The target was a YubB ferredoxin-like domain-containing protein from Eubacteriales. Its site was a mostly helical surface, mixing hydrophobic and charged side chains, with loops on its flanks.

Target sequence: MPEPLSNQSGAEQELPQYIECLLSVSGDAAFLNTFDKAFRSGCGPQWADRPPNTKPRYSFHALFPVPEEIQRRGFLKAGRLWCAGYWEAGGDLCEMQVKRVLGERRYRFFVWDTLPKNMFRVVSRHYPTLKFCLTALIKDDNSVLWDNELTLREYMIANGQYMGSYRRNETDAFAQIREGMGFQP

The starting design was a helical minibinder of 90 residues: GLEDLDVDGLDPEEMLEYIAMVLYRLTTGATEENPEIVDKFFRVYLRLYDRFEEAKREGYDLSEKKKAVKERYADMGYFGRILSRILDTL

Modelled complex:
């Protein structure tokens, strides 16, 4: 008697992903400096159901603010979904590292749940001369029976548009990019 | 469509199903198509959430329905993960 093949794993919850991201922003030095200053200009969102953020930091909120109404409703009720829908992230970034080279600003950070491509697409409209390259190592949603299967995803973004994207199943390439950008493992 | 849903007429089981449907639209790429529609879906979600919390205060026990909905969508990637987290807080 045949059984549905997907039956036995459908009840388990997937664990959230803590996603490592690399962002390269390139262009004119004055615009790079303006972007970087904006990126670190605040303390992150102030969720009513969390302790206040009082320490200056790089944050998605500084570039693409969470509405005050959403912050007042709290992260659990409203903010998590808002971040998922508007940033494509499970919250604000974590563990920021920055490197500066001529014509380029390099960022390494971590984000929960998904790759924050809409965050940078929307922000790029306000910096139309800058080019953004967002690279992440993520677990492929279509690989239900994978263990340790991570894919490299890359998005080229400029002026509110995705200019290109790239996907491959080779995690060594991510480590090479990270090293080439000057970041430690 | 879902963006114009009248939530006041829904019973609590219907609210759960509509929460799942609105969340599906929000997590499957609506942000790339039309920002105004995303905002409308999010507003519907907030109204559904408030109505569901009210139903809980009125004594409805939806534990079995929440479990059934979580299991139904468990294998649907990011959508399933977010839905599960939201249902755990309701």
């Amino acid at each position: 008697m045949p059984e549905p093949l997907s039956n036995q794993s459908g009840a388990e919850q997937e664990l959230p992903q803590y996603i490592e991201c690399l962002l390269s922003v390139s262009g004119d030095a004055a615009f790079l400096n303006t972007f970087d200053k904006a990126f670190r200009s605040g303390c992150g969102p102030q969720w009513a159901d969390r302790p206040p953020n009082t320490k200056p930091r790089y944050s998605f909120h500084a570039l693409f603010p969470v509405p005050e109404e959403i912050q007042r409703r709290g992260f659990l009720k409203a903010g998590r979904l808002w971040c998922a829908g508007y940033w494509e992230a499970g919250g604000d970034l974590c563990e920021m590292q920055v490197k500066r080279v001529l014509g380029e600003r390099r960022y390494r950070f971590f984000v929960w749940d998904t790759l924050p491509k809409n965050m940078f697409r929307v922000v790029s409209r306000h910096y139309p001369t800058l080019k953004f390259c967002l690279t992440a190592l993520i677990k492929d949603d279509n690989s239900v029976l994978w263990d340790n299967e991570l894919t490299l995803r890359e998005y080229m973004i400029a002026n509110g548009q995705y200019m290109g994207s790239y996907r491959r199943n080779e995690t060594d390439a991510f480590a090479q990019i990270r090293e080439g950008m000057g970041f430690q493992p | 469509g879902l963006e114009d849903l009248d939530v006041d007429g829904l019973d609590p089981e219907e609210m759960l199903e509509y929460i799942a449907m609105v969340l599906y639209r929000l997590t499957t790429g609506a942000t790339e198509e039309n920002p105004e529609i995303v905002d409308k879906f999010f507003r519907v979600y907030l109204r559904l959430y408030d109505r569901f919390e009210e139903a809980k205060r009125e004594g409805y026990d939806l534990s079995e329905k929440k479990k059934a909905v979580k299991e139904r969508y468990a294998d649907m990637g990011y959508f399933g993960r977010i839905l599960s987290r939201i249902l755990d807080t309701l």

Every complex here was modelled and every binding outcome predicted, with nothing measured. Each mutant was built on the current lead, initially the starting design, and compared with it. All substitutions were in the binder.

The first mutant was Leu26→Pro + Glu71→Gln. Leu26, in helix 1, lay against target Leu81, while Glu71, in helix 3, had no lasting contact. This variant probably bound less strongly, according to the prediction, and could not be placed reliably on the target. A proline disrupting helix 1 was my main suspect, although the substitutions were not separated.

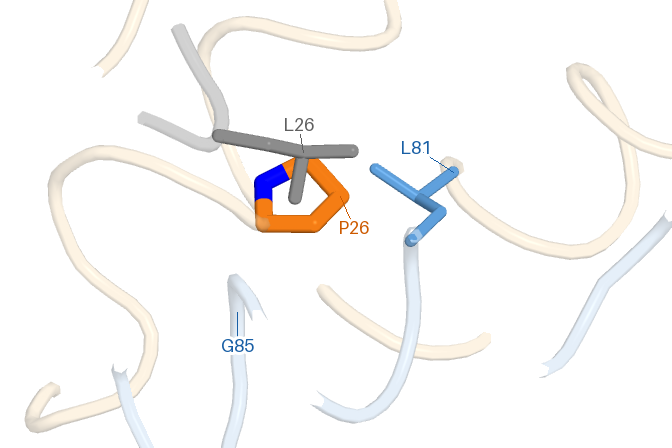
Leu26→Pro near target Leu81 and Gly85, with the old side chain gray, the new one orange and target residues blue. Only one of the repeated predictions is pictured each time, with dashes for its possible hydrogen bonds; the text follows the consensus of the predictions, so the two can differ.

Next came Tyr49→Ser + Arg85→Lys. Tyr49, in helix 2, rested on target Lys77, and Arg85, in helix 4, paired with target Asp113 beside the like charge of target Arg80. The mutant behaved in the model as roughly the equal of the current lead and was not kept. Ser49 lost its contact, while Lys85 leaned on target Arg80, so small losses and gains may have cancelled.

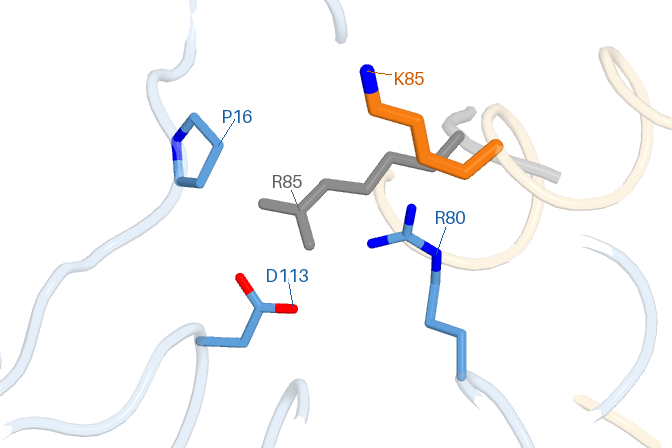
Arg85→Lys with target Pro16, Arg80 and Asp113.

Phe42→Leu replaced a helix 2 ring nestled among target Ile70, Ala78, Leu81 and Trp82. Predicted affinity decreased, and no convincing binding mode emerged. Leucine was presumably too small, or the wrong shape, to fill that hydrophobic hollow.

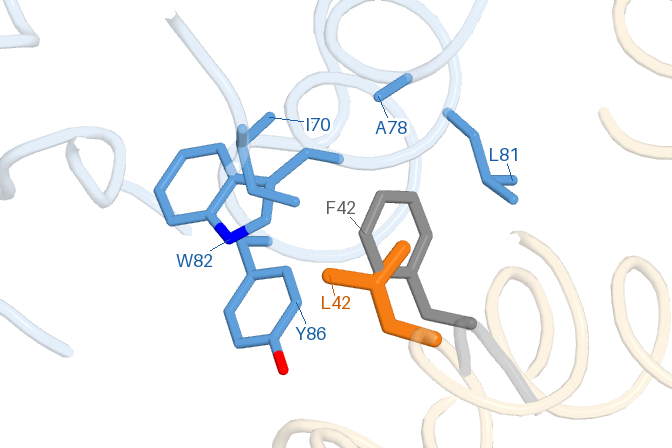
Phe42→Leu with target Ile70, Ala78, Leu81, Trp82 and Tyr86.

Asp50→Glu lengthened a helix 2 side chain that formed a salt bridge with target Arg73. My read of the prediction was a probable large loss in affinity. The binder's placement became uncertain, leaving no contacts to explain it. Since the charge was unchanged, the extra length may have been hard to accommodate.

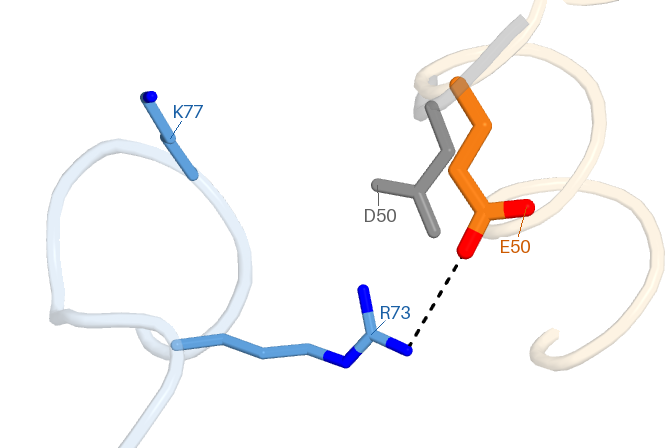
Asp50→Glu with target Arg73 and Lys77.

Gly77→Lys + Tyr78→His altered a loop glycine that grazed target Asp141 and a helix 4 tyrosine that covered target Ala84, Asp113 and Thr114. With both applied, computed binding went down, and the complex was poorly defined. Either lost glycine flexibility or the smaller, more polar ring could have been responsible.

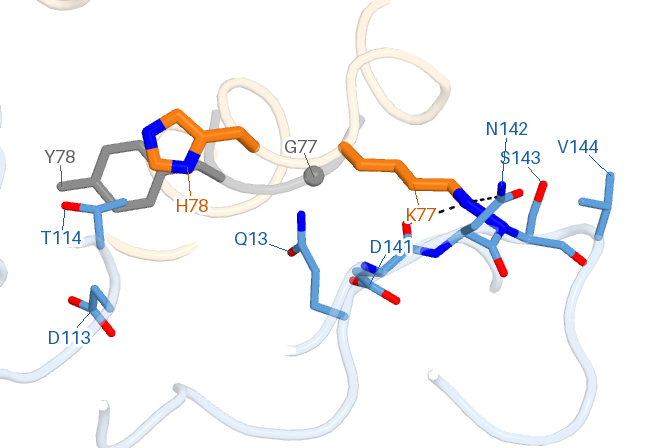
Gly77→Lys + Tyr78→His with target residues including Asp113, Thr114 and Asp141.

Tyr45→Val changed a helix 2 residue that hydrogen-bonded to the backbone of target Lys77 and packed against target Leu81. The variant was predicted to bind less strongly and had no dependable orientation. Valine lacks both the hydroxyl and the reach, which likely cost it both roles.

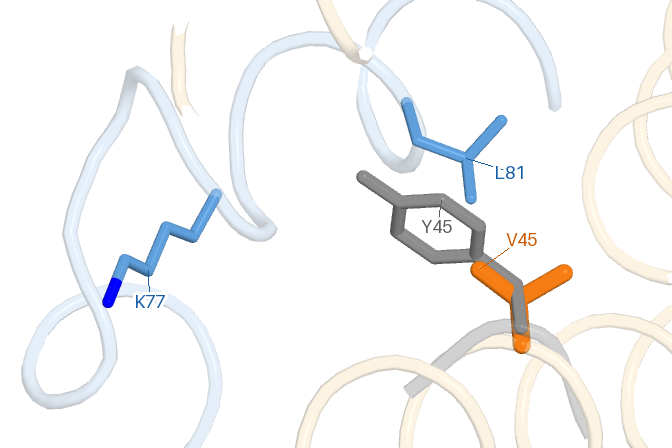
Tyr45→Val with target Lys77 and Leu81.

Leu26→Arg + Phe42→Met changed residues that both touched target Leu81, with Phe42 also filling the adjoining hollow. This mutant behaved as a severely compromised binder in the calculation, with no trustworthy complex. Putting a charge on a hydrophobic patch and removing an aromatic ring were both plausible causes.

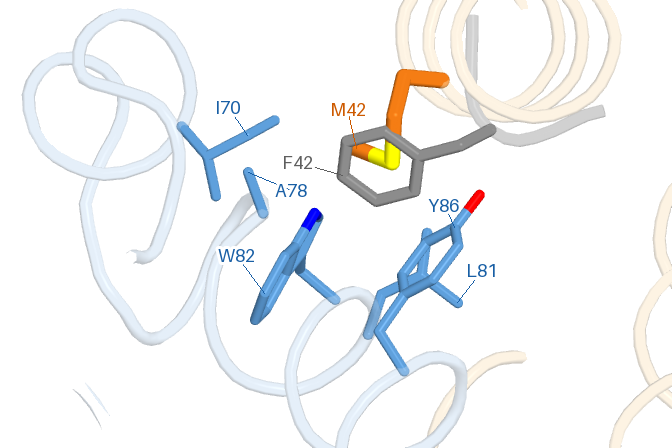
Phe42→Met with target Ile70, Ala78, Leu81, Trp82 and Tyr86.

Leu23→Ile moved the branch point of a helix 1 side chain sitting on target Leu81. Modelled affinity increased, and the mutant became the current lead. Ile23 still touched Leu81, while binder Ile82 gained target Ala84 and binder Tyr78 left target Asp113. I suspected a subtly better fit of the helices, though the contacts offered no clear explanation.

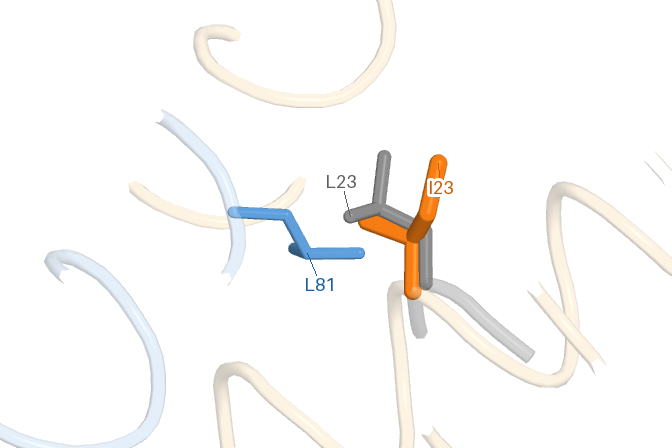
Leu23→Ile with target Leu81.

Leu46→Glu + Arg85→Lys followed. Leu46, in helix 2, lay on target Arg73 and Ala78, and Arg85 now touched target Pro16 and Arg80 while pairing with target Asp113. I read the prediction as a probable loss in affinity. Glu46 formed a salt bridge with target Arg73 and Lys85 kept the one to target Asp113, but the binder shifted and its Tyr45 lost the hydrogen bond to target Lys77. The new ion pair may not have repaid the loss of a hydrophobic side chain.

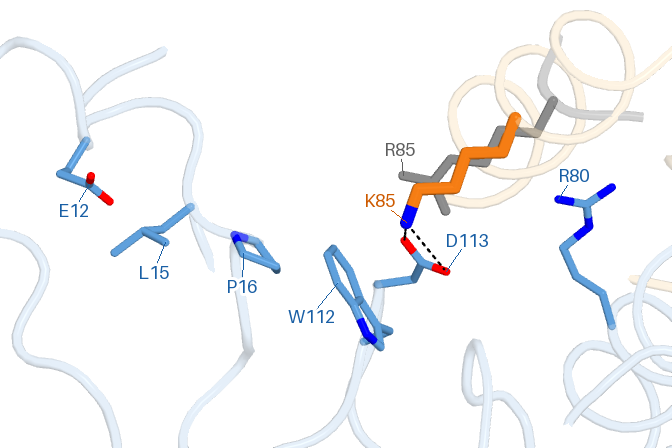
Arg85→Lys with target residues including Pro16, Arg80 and Asp113.

Ser84→Asn changed a helix 4 position with no persistent target contact. With it applied, expected binding stayed about flat, and the current lead stood. Asn84 found no partner either, which probably explained the indifference.

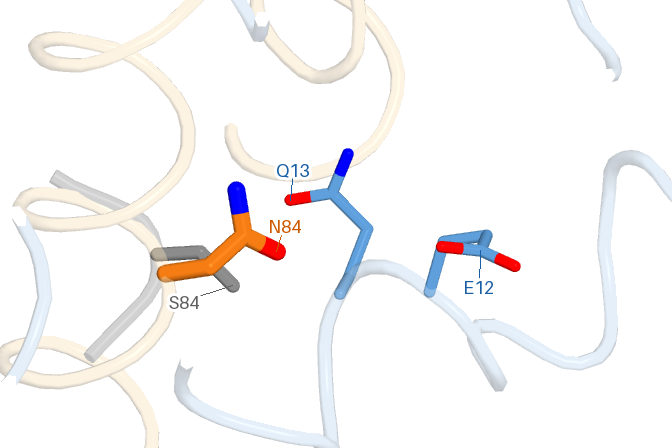
Ser84→Asn with target Glu12 and Gln13.

Asp50→Ala removed a carboxylate that, in the current lead, paired with target Lys77. The variant probably bound about as strongly, by prediction, and was not carried forward. Ala50 made no steady contact, so the salt bridge seemed dispensable. Glutamate had more likely introduced a problem here than removed something essential.

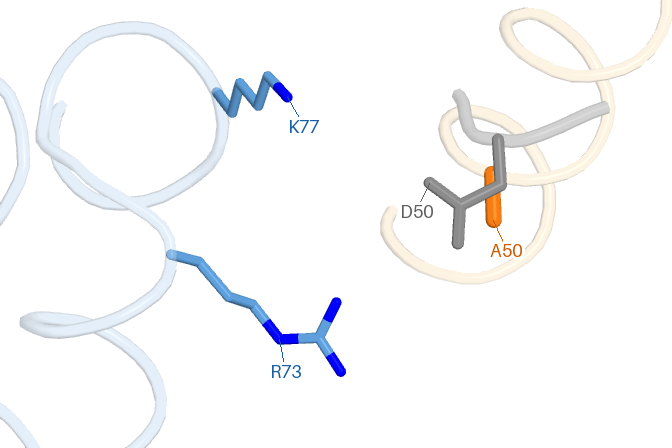
Asp50→Ala with target Arg73 and Lys77.

Thr31→Ile + Asp39→His changed a loop residue touching target Gly85 and Asn118 and a helix 2 residue hydrogen-bonded to target Tyr86. The modelled mutant behaved much like the current lead, which was retained. Both new side chains settled against target Tyr86 and His39 preserved the hydrogen bond, suggesting an even trade.

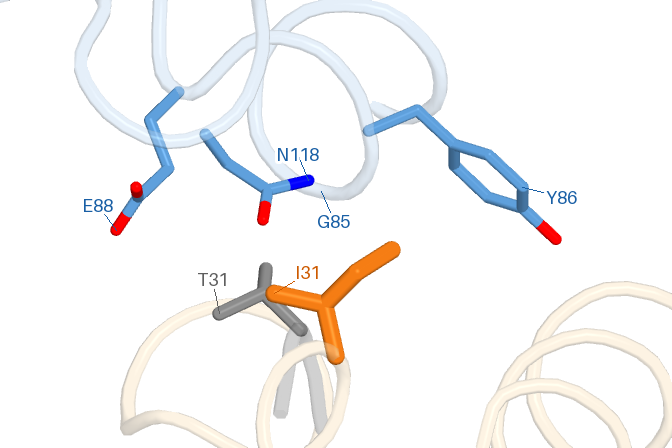
Thr31→Ile with target Gly85, Tyr86, Glu88 and Asn118.

Val38→Gln put a longer, polar side chain where helix 2 met target Tyr86. Predicted affinity increased greatly, and this became the current lead. Gln38 kept that packing and added a hydrogen bond to the backbone of target Gly85, while binder Phe42 also reached target Tyr86. Glutamine seemed suited to both jobs, its methylenes lying on the ring and its amide extending to the main chain.

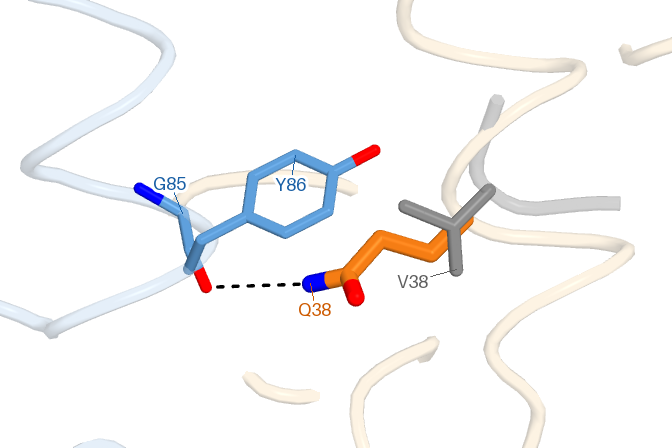
Val38→Gln with target Gly85 and Tyr86.

Then came Glu32→Ala + Arg85→Lys. Glu32, in a loop, contacted target Lys117, Asn118 and Tyr162 and bonded through its backbone to target Arg121, but sat near the like-charged target Glu88. Arg85 still lay against target Arg80 and paired with target Asp113. My read was a probable gain in computed affinity, and both substitutions joined the current lead. Ala32 kept only the backbone bond, Lys85 reproduced arginine's contacts, and binder Arg81 gained a salt bridge to target Glu14. Relief of repulsion from target Glu88 was plausible, but neither substitution was tested alone.

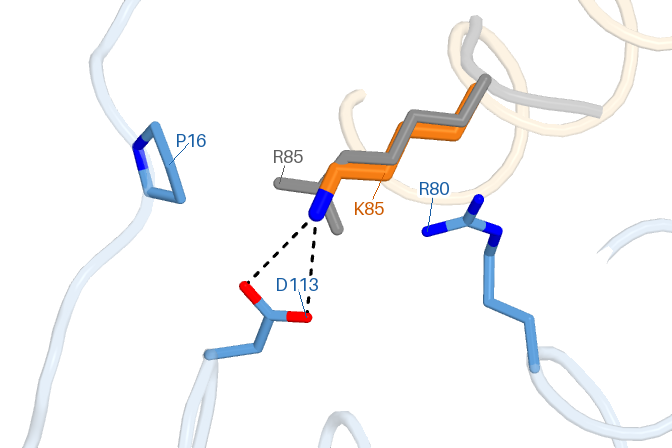
Arg85→Lys with target Pro16, Arg80 and Asp113.

Glu33→Lys reversed the charge of a loop residue that only brushed target Arg121. With this substitution, predicted binding went down. Lys33 paired with target Glu88, touched target Asn118 and bonded to the backbone of target Gly85. However, the binder moved, breaking its Ala32 bond to target Arg121 and pulling its Phe42 off target Tyr86. The new contacts apparently came at the expense of a better overall fit.

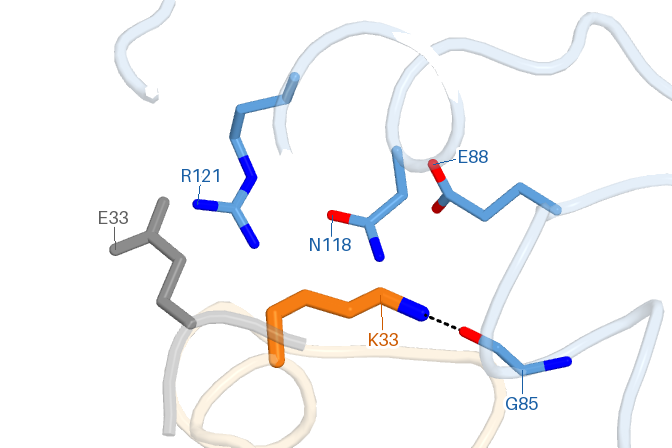
Glu33→Lys with target Gly85, Glu88, Asn118 and Arg121.

Tyr49→Leu + Phe52→Leu replaced aromatic residues in helix 2, the first resting on target Lys77 and the second having no regular partner on the target. The variant probably bound more strongly, as modelled, and became the current lead. Leu49 stayed on target Lys77, binder Glu53 and Thr89 packed there too, and binder Leu46 reached target Ile70, although binder Lys85 lost its salt bridge. Smaller side chains may have let the helices settle closer, and either substitution could have contributed.

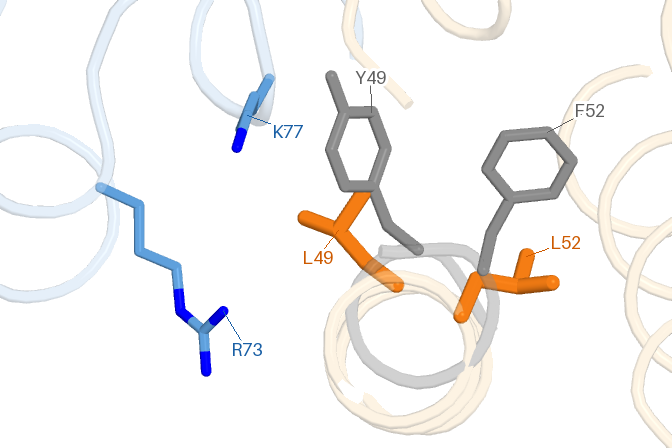
Tyr49→Leu + Phe52→Leu with target Arg73 and Lys77.

Gln38→Pro replaced the side chain that bonded to target Gly85 and lay on target Tyr86. The mutant behaved as a badly compromised binder in the prediction. Pro38 still touched target Tyr86 and gained a backbone hydrogen bond to it, but the bond to target Gly85 vanished and packing around target Lys77 thinned. Losing the amide probably hurt, and proline may also have distorted helix 2.

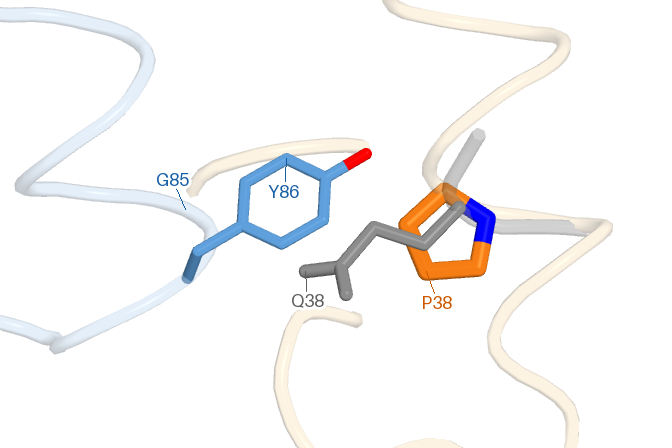
Gln38→Pro with target Gly85 and Tyr86.

The best design overall carried Leu23→Ile + Glu32→Ala + Val38→Gln + Tyr49→Leu + Phe52→Leu + Arg85→Lys. It had a confidently modelled interface and was predicted to bind far better than the start.

Final sequence: GLEDLDVDGLDPEEMLEYIAMVIYRLTTGATAENPEIQDKFFRVYLRLLDRLEEAKREGYDLSEKKKAVKERYADMGYFGRILSKILDTL

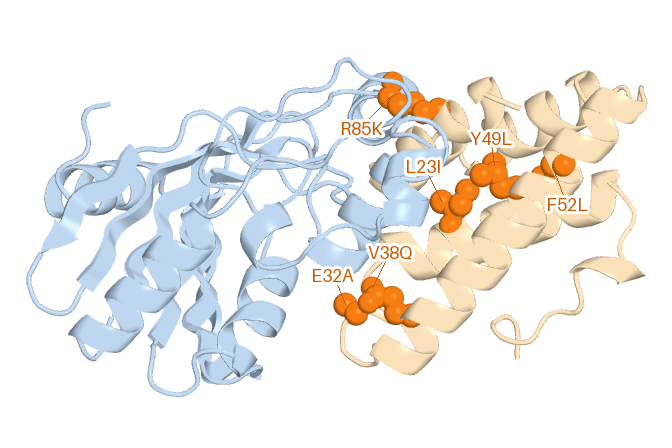
The whole final complex, with the target pale blue, the binder pale orange and side chains that differ from the start as orange spheres.

The predictions favored a hydrophobic core around target Leu81, built from binder Ile23, Leu26, Phe42 and Tyr45, with Leu46 alongside. Aromatic rings looked important at 42 and 45, as did hydrogen bonds to the target backbone from Tyr45 and especially Gln38. At the rim, the favored binder had a small neutral residue at 32, leucines at 49 and 52 and lysine at 85, and it retained Gly77 and Tyr78, though all of that evidence came from paired substitutions. Position 84 tolerated asparagine, and position 50 accepted alanine but not glutamate. The predictions argued against prolines in the contacting helices, smaller or charged side chains in the core, and new salt bridges that came with a shift of the whole binder.